Nanobody mutations against an MmcB-related protein

Target, the DNA repair protein MmcB-related protein from Alphaproteobacteria: MTRGAARLFEDLGCAVVTEFTLANGRRADVAALAADGGISLVEVKSGVPDFRADAKWSEYLDFCDSLYFAVAPTFPLDLLPGAAICGVILADAWEATILRPAPVQRLAAARRRAMTIRIARVAASRLRAFTDPRL

Starting nanobody, numbered sequentially along the chain: QVQLQESGGGLVQPGGSLRLSCAASGSISGIYLLGWYRQPPGKQREWVATIDNSGRTHYADSVKGRFAISRDNAKNTVYLQMNDLKPEDTAVYYCNAFRPPRSSWGQGTQVTVSS

The predicted pose of the binder on its target:
Amino acid sequence: MTRGAARLFEDLGCAVVTEFTLANGRRADVAALAADGGISLVEVKSGVPDFRADAKWSEYLDFCDSLYFAVAPTFPLDLLPGAAICGVILADAWEATILRPAPVQRLAAARRRAMTIRIARVAASRLRAFTDPRL
Amino acid sequence: QVQLQESGGGLVQPGGSLRLSCAASGSISGIYLLGWYRQPPGKQREWVATIDNSGRTHYADSVKGRFAISRDNAKNTVYLQMNDLKPEDTAVYYCNAFRPPRSSWGQGTQVTVSS
Repeated sequence: MTRGAARLFEDLGCAVVTEFTLANGRRADVAALAADGGISLVEVKSGVPDFRADAKWSEYLDFCDSLYFAVAPTFPLDLLPGAAICGVILADAWEATILRPAPVQRLAAARRRAMTIRIARVAASRLRAFTDPRL
Repeated sequence: QVQLQESGGGLVQPGGSLRLSCAASGSISGIYLLGWYRQPPGKQREWVATIDNSGRTHYADSVKGRFAISRDNAKNTVYLQMNDLKPEDTAVYYCNAFRPPRSSWGQGTQVTVSS
């Protein structure tokens, strides 16, 4: 599901990093940075037990303009937070589509700047490690 | 930005049917996702149904099997066929056009299900 969600946001014109650690120590499955500076986070939930075990998903809302849950087509959608809180992505192993868009709650300027810098630093570090691995 | 106008709401008895229409001011063939939402009295707006460019449809569990979303690209119109209506379906129904990252909303049409 993570690969499908990442490809979806890349196809929408976003730069994407996966397994992105936030300043509060939580790890988002996908962080997407749009050309206009918009920040989306995607949380992949493999099933109902996975979703119910995450009592703190609302903490992601402080680090993004839009939050999405990515779930399989068989997931009971009524368990997810409502359309006023998050969007929904239906994903399988290779494909993903937006079932409903997330609302936009604009980040404060300081938080936006911090997130943008963090995304850029993570992306640059990973690219350097990929192209110049240290033994 | 596309402008949307809903119509077809009204008062209906439980078990009845209504068909909502959403007329767009321009072509809908390039819109990523079209949908219907509703806001029950005193509640937040909730998702009802979506239809994408390939014609794939999805529904909230509460309406699955009773409601059908469709689109007519030639008429630039989105429909919601509502069957077996229940009092809990009472809401203002809104049409949404999502062209990432932006949504366009209609002004809503009232549906009231009451005996």

All structures and outcomes here are computed predictions, not measurements, and real binding may differ.

Problem 1. Can T50→L, in the nanobody's CDR2, be regarded as beneficial for predicted engagement of the target?

Solution. No, it is predicted to be highly detrimental. T50 hydrogen-bonds to the backbone of target L99, in a strand. Leucine is bulkier and has no hydroxyl to offer, and the variant cannot be placed reliably. The starting sequence remains the working design.

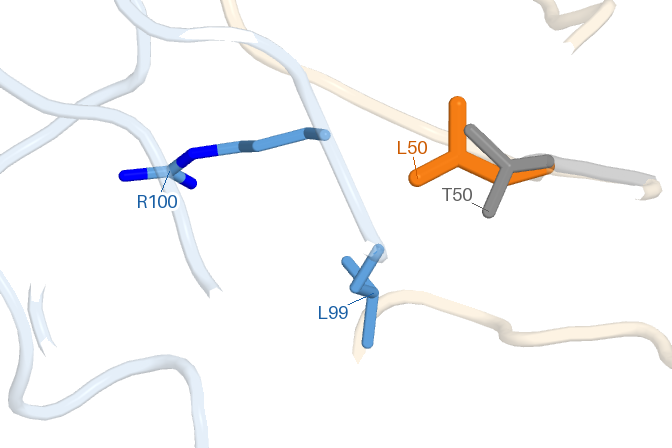
T50→L overlaid on the earlier pose by target L99 and R100, with the old side chain gray, the new orange and target residues blue. Only one of the repeated predictions is pictured each time, with dashes for its possible hydrogen bonds; some don't hold up in repeat predictions, and the text doesn't count them.

Problem 2. How is a variant with Y32→L and L33→K in CDR1, Y59→L in CDR2 and P101→R in CDR3 expected to fare against the working design?

Solution. Far worse, with no dependable pose. Binder Y32 rests against target L12 and I98, and binder L33 against I98, while the other two positions contribute little contact. Lysine's charge may suit this greasy patch poorly, but no single mutation can be blamed.

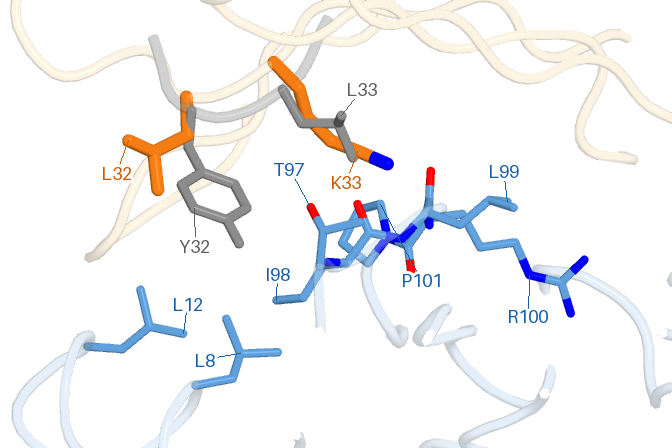
L33→K and Y32→L overlaid on the earlier pose near target L12 and I98.

Problem 3. Does T50→V reduce the binder's predicted affinity?

Solution. Yes, sharply, and the binding mode becomes uncertain. Valine has nearly threonine's shape, with a methyl replacing the hydroxyl. Taken with round 1, this suggests that the hydrogen bond to target L99 matters more than size alone.

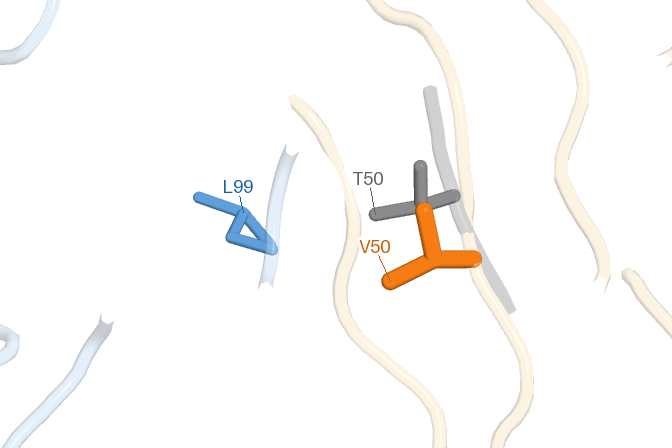
T50→V beside target L99.

Problem 4. Does S103→Q, in CDR3, make the binder stick better in the prediction?

Solution. Yes, predicted binding improves. Serine only grazes target P101. The longer glutamine lies against that proline and hydrogen-bonds to the backbone of target A102, so reach and a polar tip probably both help on this loop. Q103 joins the working design.

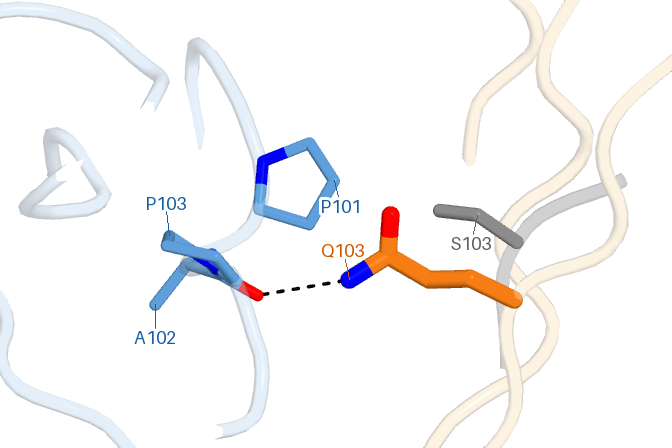
S103→Q with target P101, A102 and P103.

Problem 5. True or false: Y32→G and L33→Y in CDR1, with N96→T and F98→Y in CDR3, change predicted binding very little.

Solution. False; it deteriorates greatly, and no convincing complex emerges. Binder Y32, L33 and F98 all contact target I98, with F98 also covering target P101, which binder N96 just brushes. Removing one ring and enlarging two other side chains plausibly spoils this cluster.

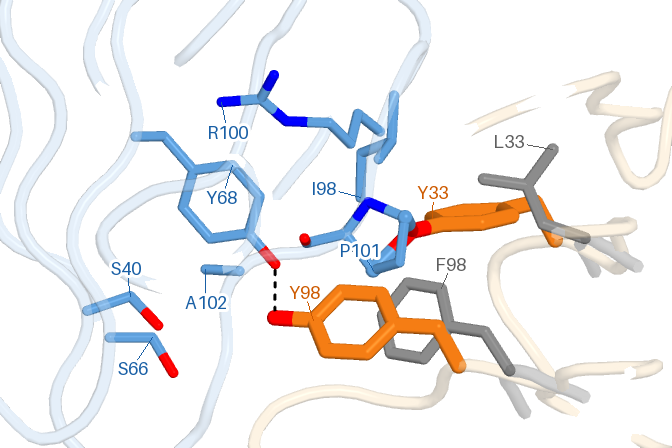
F98→Y and L33→Y near target Y68, I98 and P101.

Problem 6. Does combining Y32→D, L33→I, R56→L (CDR2) and P100→I (CDR3) sacrifice predicted binding strength?

Solution. Yes, a great deal, and the pose is unresolved. Binder Y32 and P100 both cover target L12, in a helix, while binder R56 only skims target T97. Aspartate puts a charge where a ring meets hydrophobic residues, one possible cause among the four.

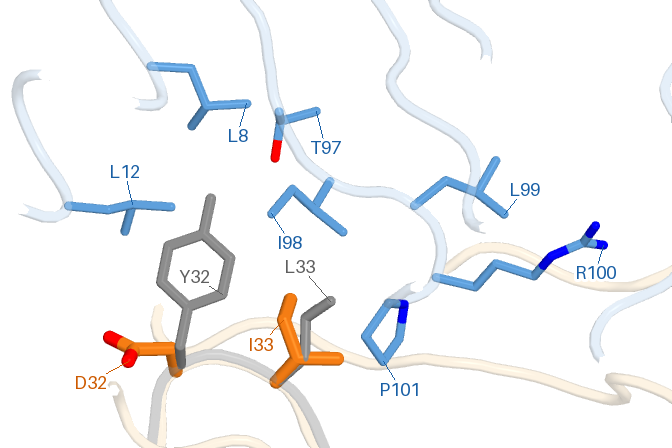
L33→I and Y32→D overlaid on the earlier pose near target L12 and I98.

Problem 7. Can L33→Y on its own be regarded as beneficial in the model?

Solution. No, it is strongly detrimental to predicted binding, leaving no trustworthy pose. Leucine sits against target I98, where a larger, stiffer tyrosine may not fit. This mutation could be enough to account for round 5.

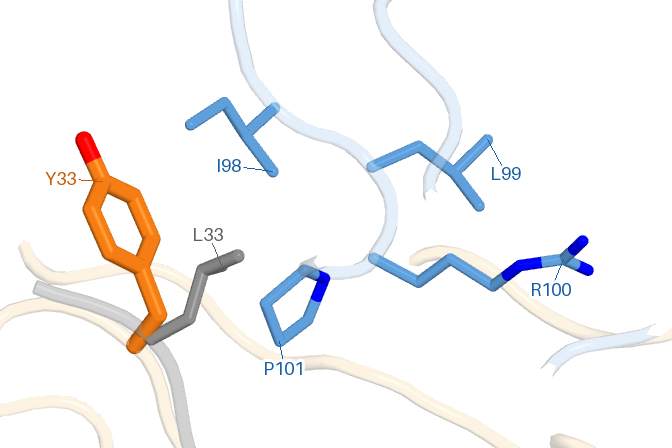
L33→Y overlaid on the earlier pose along target I98 to P101.

Problem 8. How is a variant with D52→N, S54→K and H58→F in CDR2 and R102→H in CDR3 expected to fare?

Solution. Better than the working design. Binder F58 keeps histidine's contacts with target L90 and L99 and adds T97, and its nonpolar ring seems well matched to these strands. Binder N52 and H102 gain faint contacts with target T97 and D36 respectively, while K54 makes no lasting contact. This round cannot apportion the credit, and all four are carried forward.

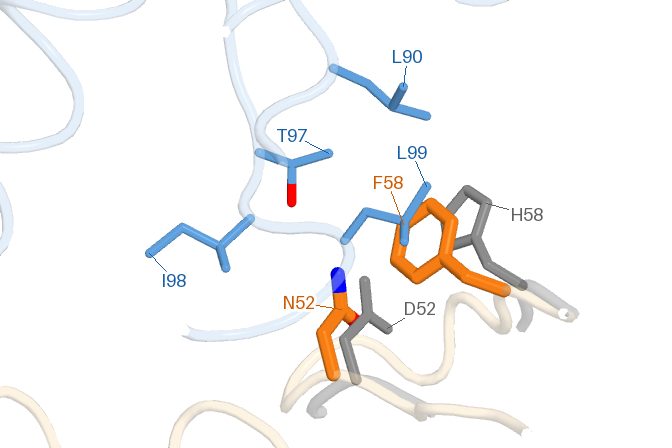
H58→F and D52→N near target L90, T97 and L99.

Problem 9. Do F58→L and the CDR3 mutations N96→Q, F98→Y and P100→Y together reduce predicted affinity?

Solution. Yes, greatly. Binder L58 keeps target L99 but trades L90 and T97 for L77, and binder Q96 still only brushes target P101. Binder Y98 gives up target I98 and hydrogen-bonds to Y68, while binder Y100 spreads over target F9, L12 and C14 and bonds to S40.

Elsewhere, binder Y32 gains hydrogen bonds to target T97 and I98 but leaves L12, and binder L33 gains target L99. Framework Y37 and W47 lose target A83 and L99 respectively. The interface appears to shift, with the new contacts failing to make up for the old.

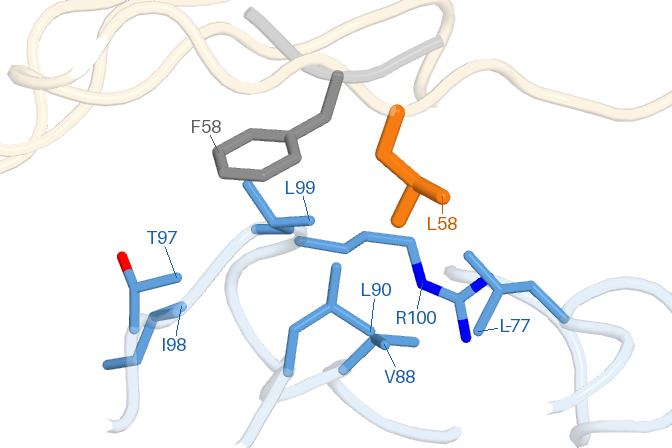
F58→L among target L77, L90, T97 and L99.

Problem 10. Do Y32→G, R56→S, F58→Y and F98→L make the binder stick better in the prediction?

Solution. No, predicted binding is much worse, with no settled placement. The binder loses two rings that contact target I98, shortens the lightly engaged R56, and adds a hydroxyl near target L90 and L99. Lost hydrophobic packing is a likely contributor.

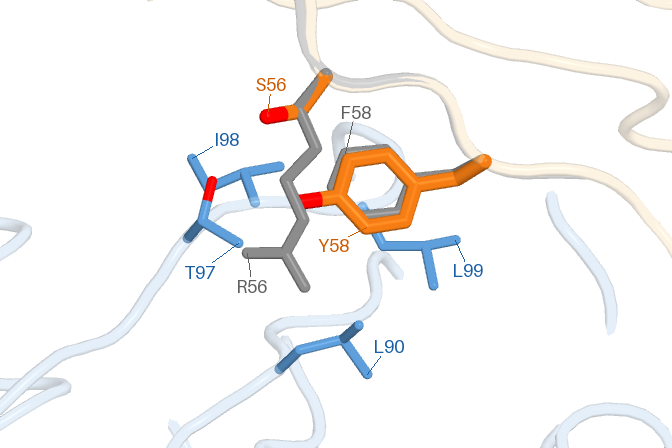
F58→Y and R56→S overlaid on the earlier pose near target L90, T97 and L99.

Problem 11. True or false: N52→T, F58→H, H102→R and Q103→T change predicted binding very little.

Solution. False; it falls steeply, and the model finds no firm arrangement. Two mutations undo parts of round 8, and another alters the binder residue grazing target T97. Threonine at binder position 103 is also probably too short to reach the backbone of target A102.

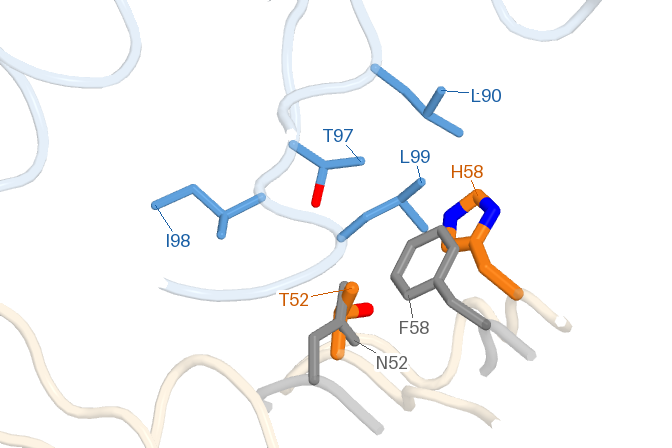
F58→H and N52→T near target L90, T97 and L99.

Problem 12. Do L33→F, R56→Y, N96→H and P100→M sacrifice predicted binding strength?

Solution. Yes, heavily, and the docking is unreliable. Binder L33 now nestles against target I98, R100 and P101, so phenylalanine may crowd the site, as suspected for tyrosine. The other mutations disturb the contact with target L12 and two light contacts, so the cause stays open.

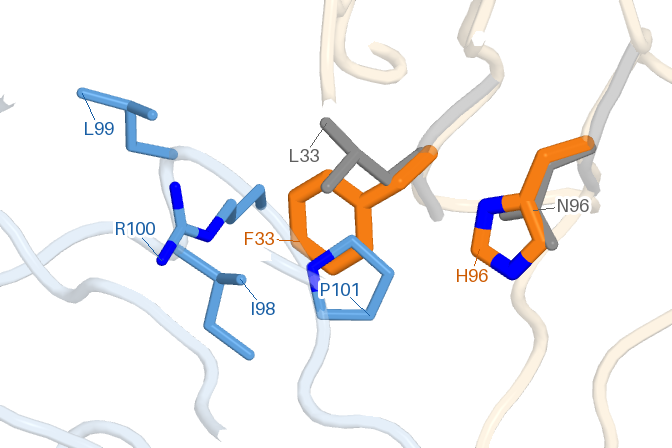
L33→F and N96→H overlaid on the earlier pose along target I98 to P101.

Problem 13. Can P100→I alone be regarded as beneficial in the model?

Solution. No, it is detrimental to predicted binding. Isoleucine keeps target L12 and adds F9. Binder Y32 also gains hydrogen bonds to target T97 and the I98 backbone, and binder N52 gains one to T97. These contacts do not explain the decline; perhaps proline's rigidity holds CDR3 in a useful shape.

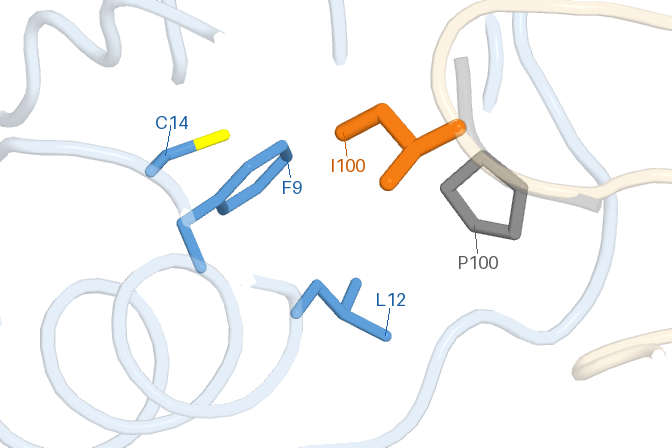
P100→I with target F9, L12 and C14.

Problem 14. How is F58→H alone expected to fare against the working design?

Solution. It fares worse. Histidine still meets target L90 and L99 but loses T97. This isolated reversal suggests that the larger, less polar phenylalanine supplies at least part of the gain in round 8.

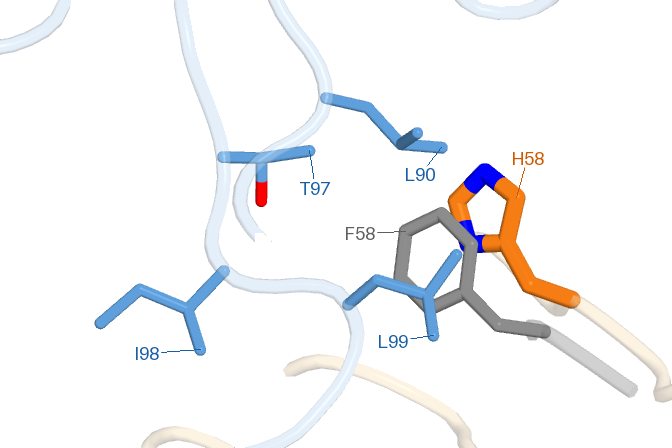
F58→H beside target L90, T97 and L99.

Problem 15. Do Y32→H, L33→K, F58→D and P101→S reduce predicted affinity?

Solution. Yes, severely, and no credible pose remains. Lysine and aspartate bring charges to the binder positions facing target I98 and L99 respectively, where shedding water would probably be costly. The ring at binder position 32 also shrinks, and binder P101, which skims target D36 and V104, is replaced. Their effects cannot be separated.

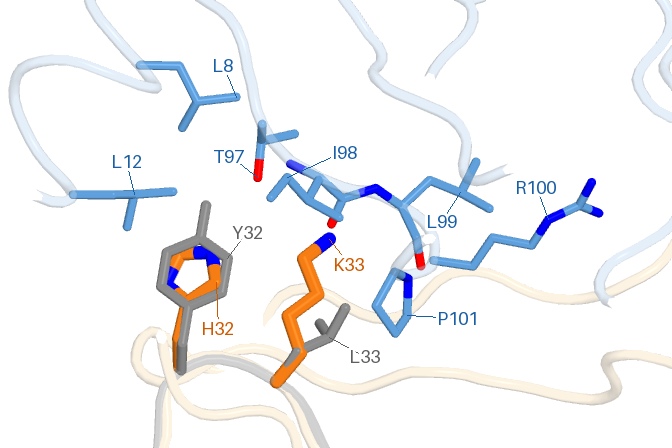
L33→K and Y32→H overlaid on the earlier pose near target L12 and I98.

Problem 16. Does N52→G make the binder stick better in the prediction?

Solution. No, predicted binding is far worse. Glycine loses the faint contact with target T97, and binder L33 lets go of target R100, although binder Y32 gains a hydrogen bond to the backbone of target I98. Such small changes hardly explain so large a drop; glycine may loosen CDR2.

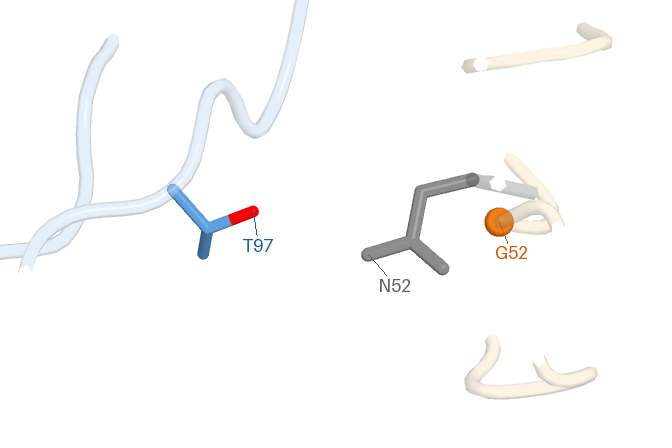
N52→G beside target T97.

The best design overall is the one from round 8, carrying D52→N, S54→K, H58→F, R102→H and S103→Q. It is predicted to bind far better than the starting nanobody, with moderate confidence in the modelled interface.

Its sequence: QVQLQESGGGLVQPGGSLRLSCAASGSISGIYLLGWYRQPPGKQREWVATINNKGRTFYADSVKGRFAISRDNAKNTVYLQMNDLKPEDTAVYYCNAFRPPHQSWGQGTQVTVSS

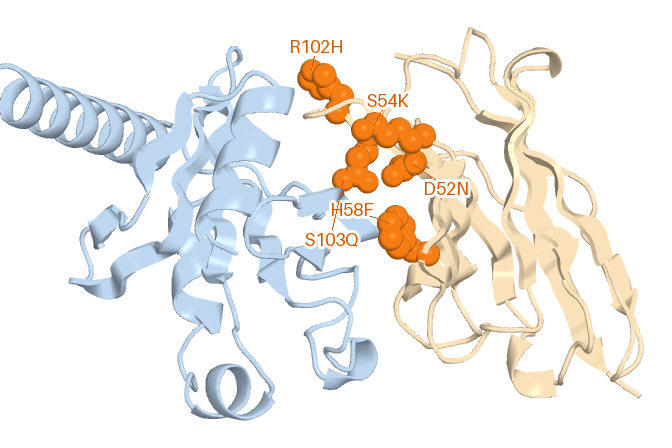
The final complex, with the target pale blue, the binder pale orange and side chains that differ from the start as orange spheres.

The predictions favor a binder that covers the target's T97 to A102 stretch with fitted hydrophobic groups and well-placed hydrogen bonds to its backbone. On the binder, single mutations support a small hydroxyl-bearing threonine at 50, a long polar glutamine at 103, leucine at 33, phenylalanine at 58, proline at 100 and asparagine over glycine at 52. Binder Y32 and F98 supply rings around target I98, and framework Y37 and W47 add packing, though none is tested alone. Binder D61 lies near the like-charged target D78, a possible repulsion that also goes untested.

The predictions argue against removing the hydroxyl at binder position 50, putting a bulky ring at 33 or giving up the proline at 100 for extra contacts. Less directly, since the evidence comes from combined mutations, they also disfavor charges at binder positions 32, 33 and 58, which face the target's hydrophobic surface.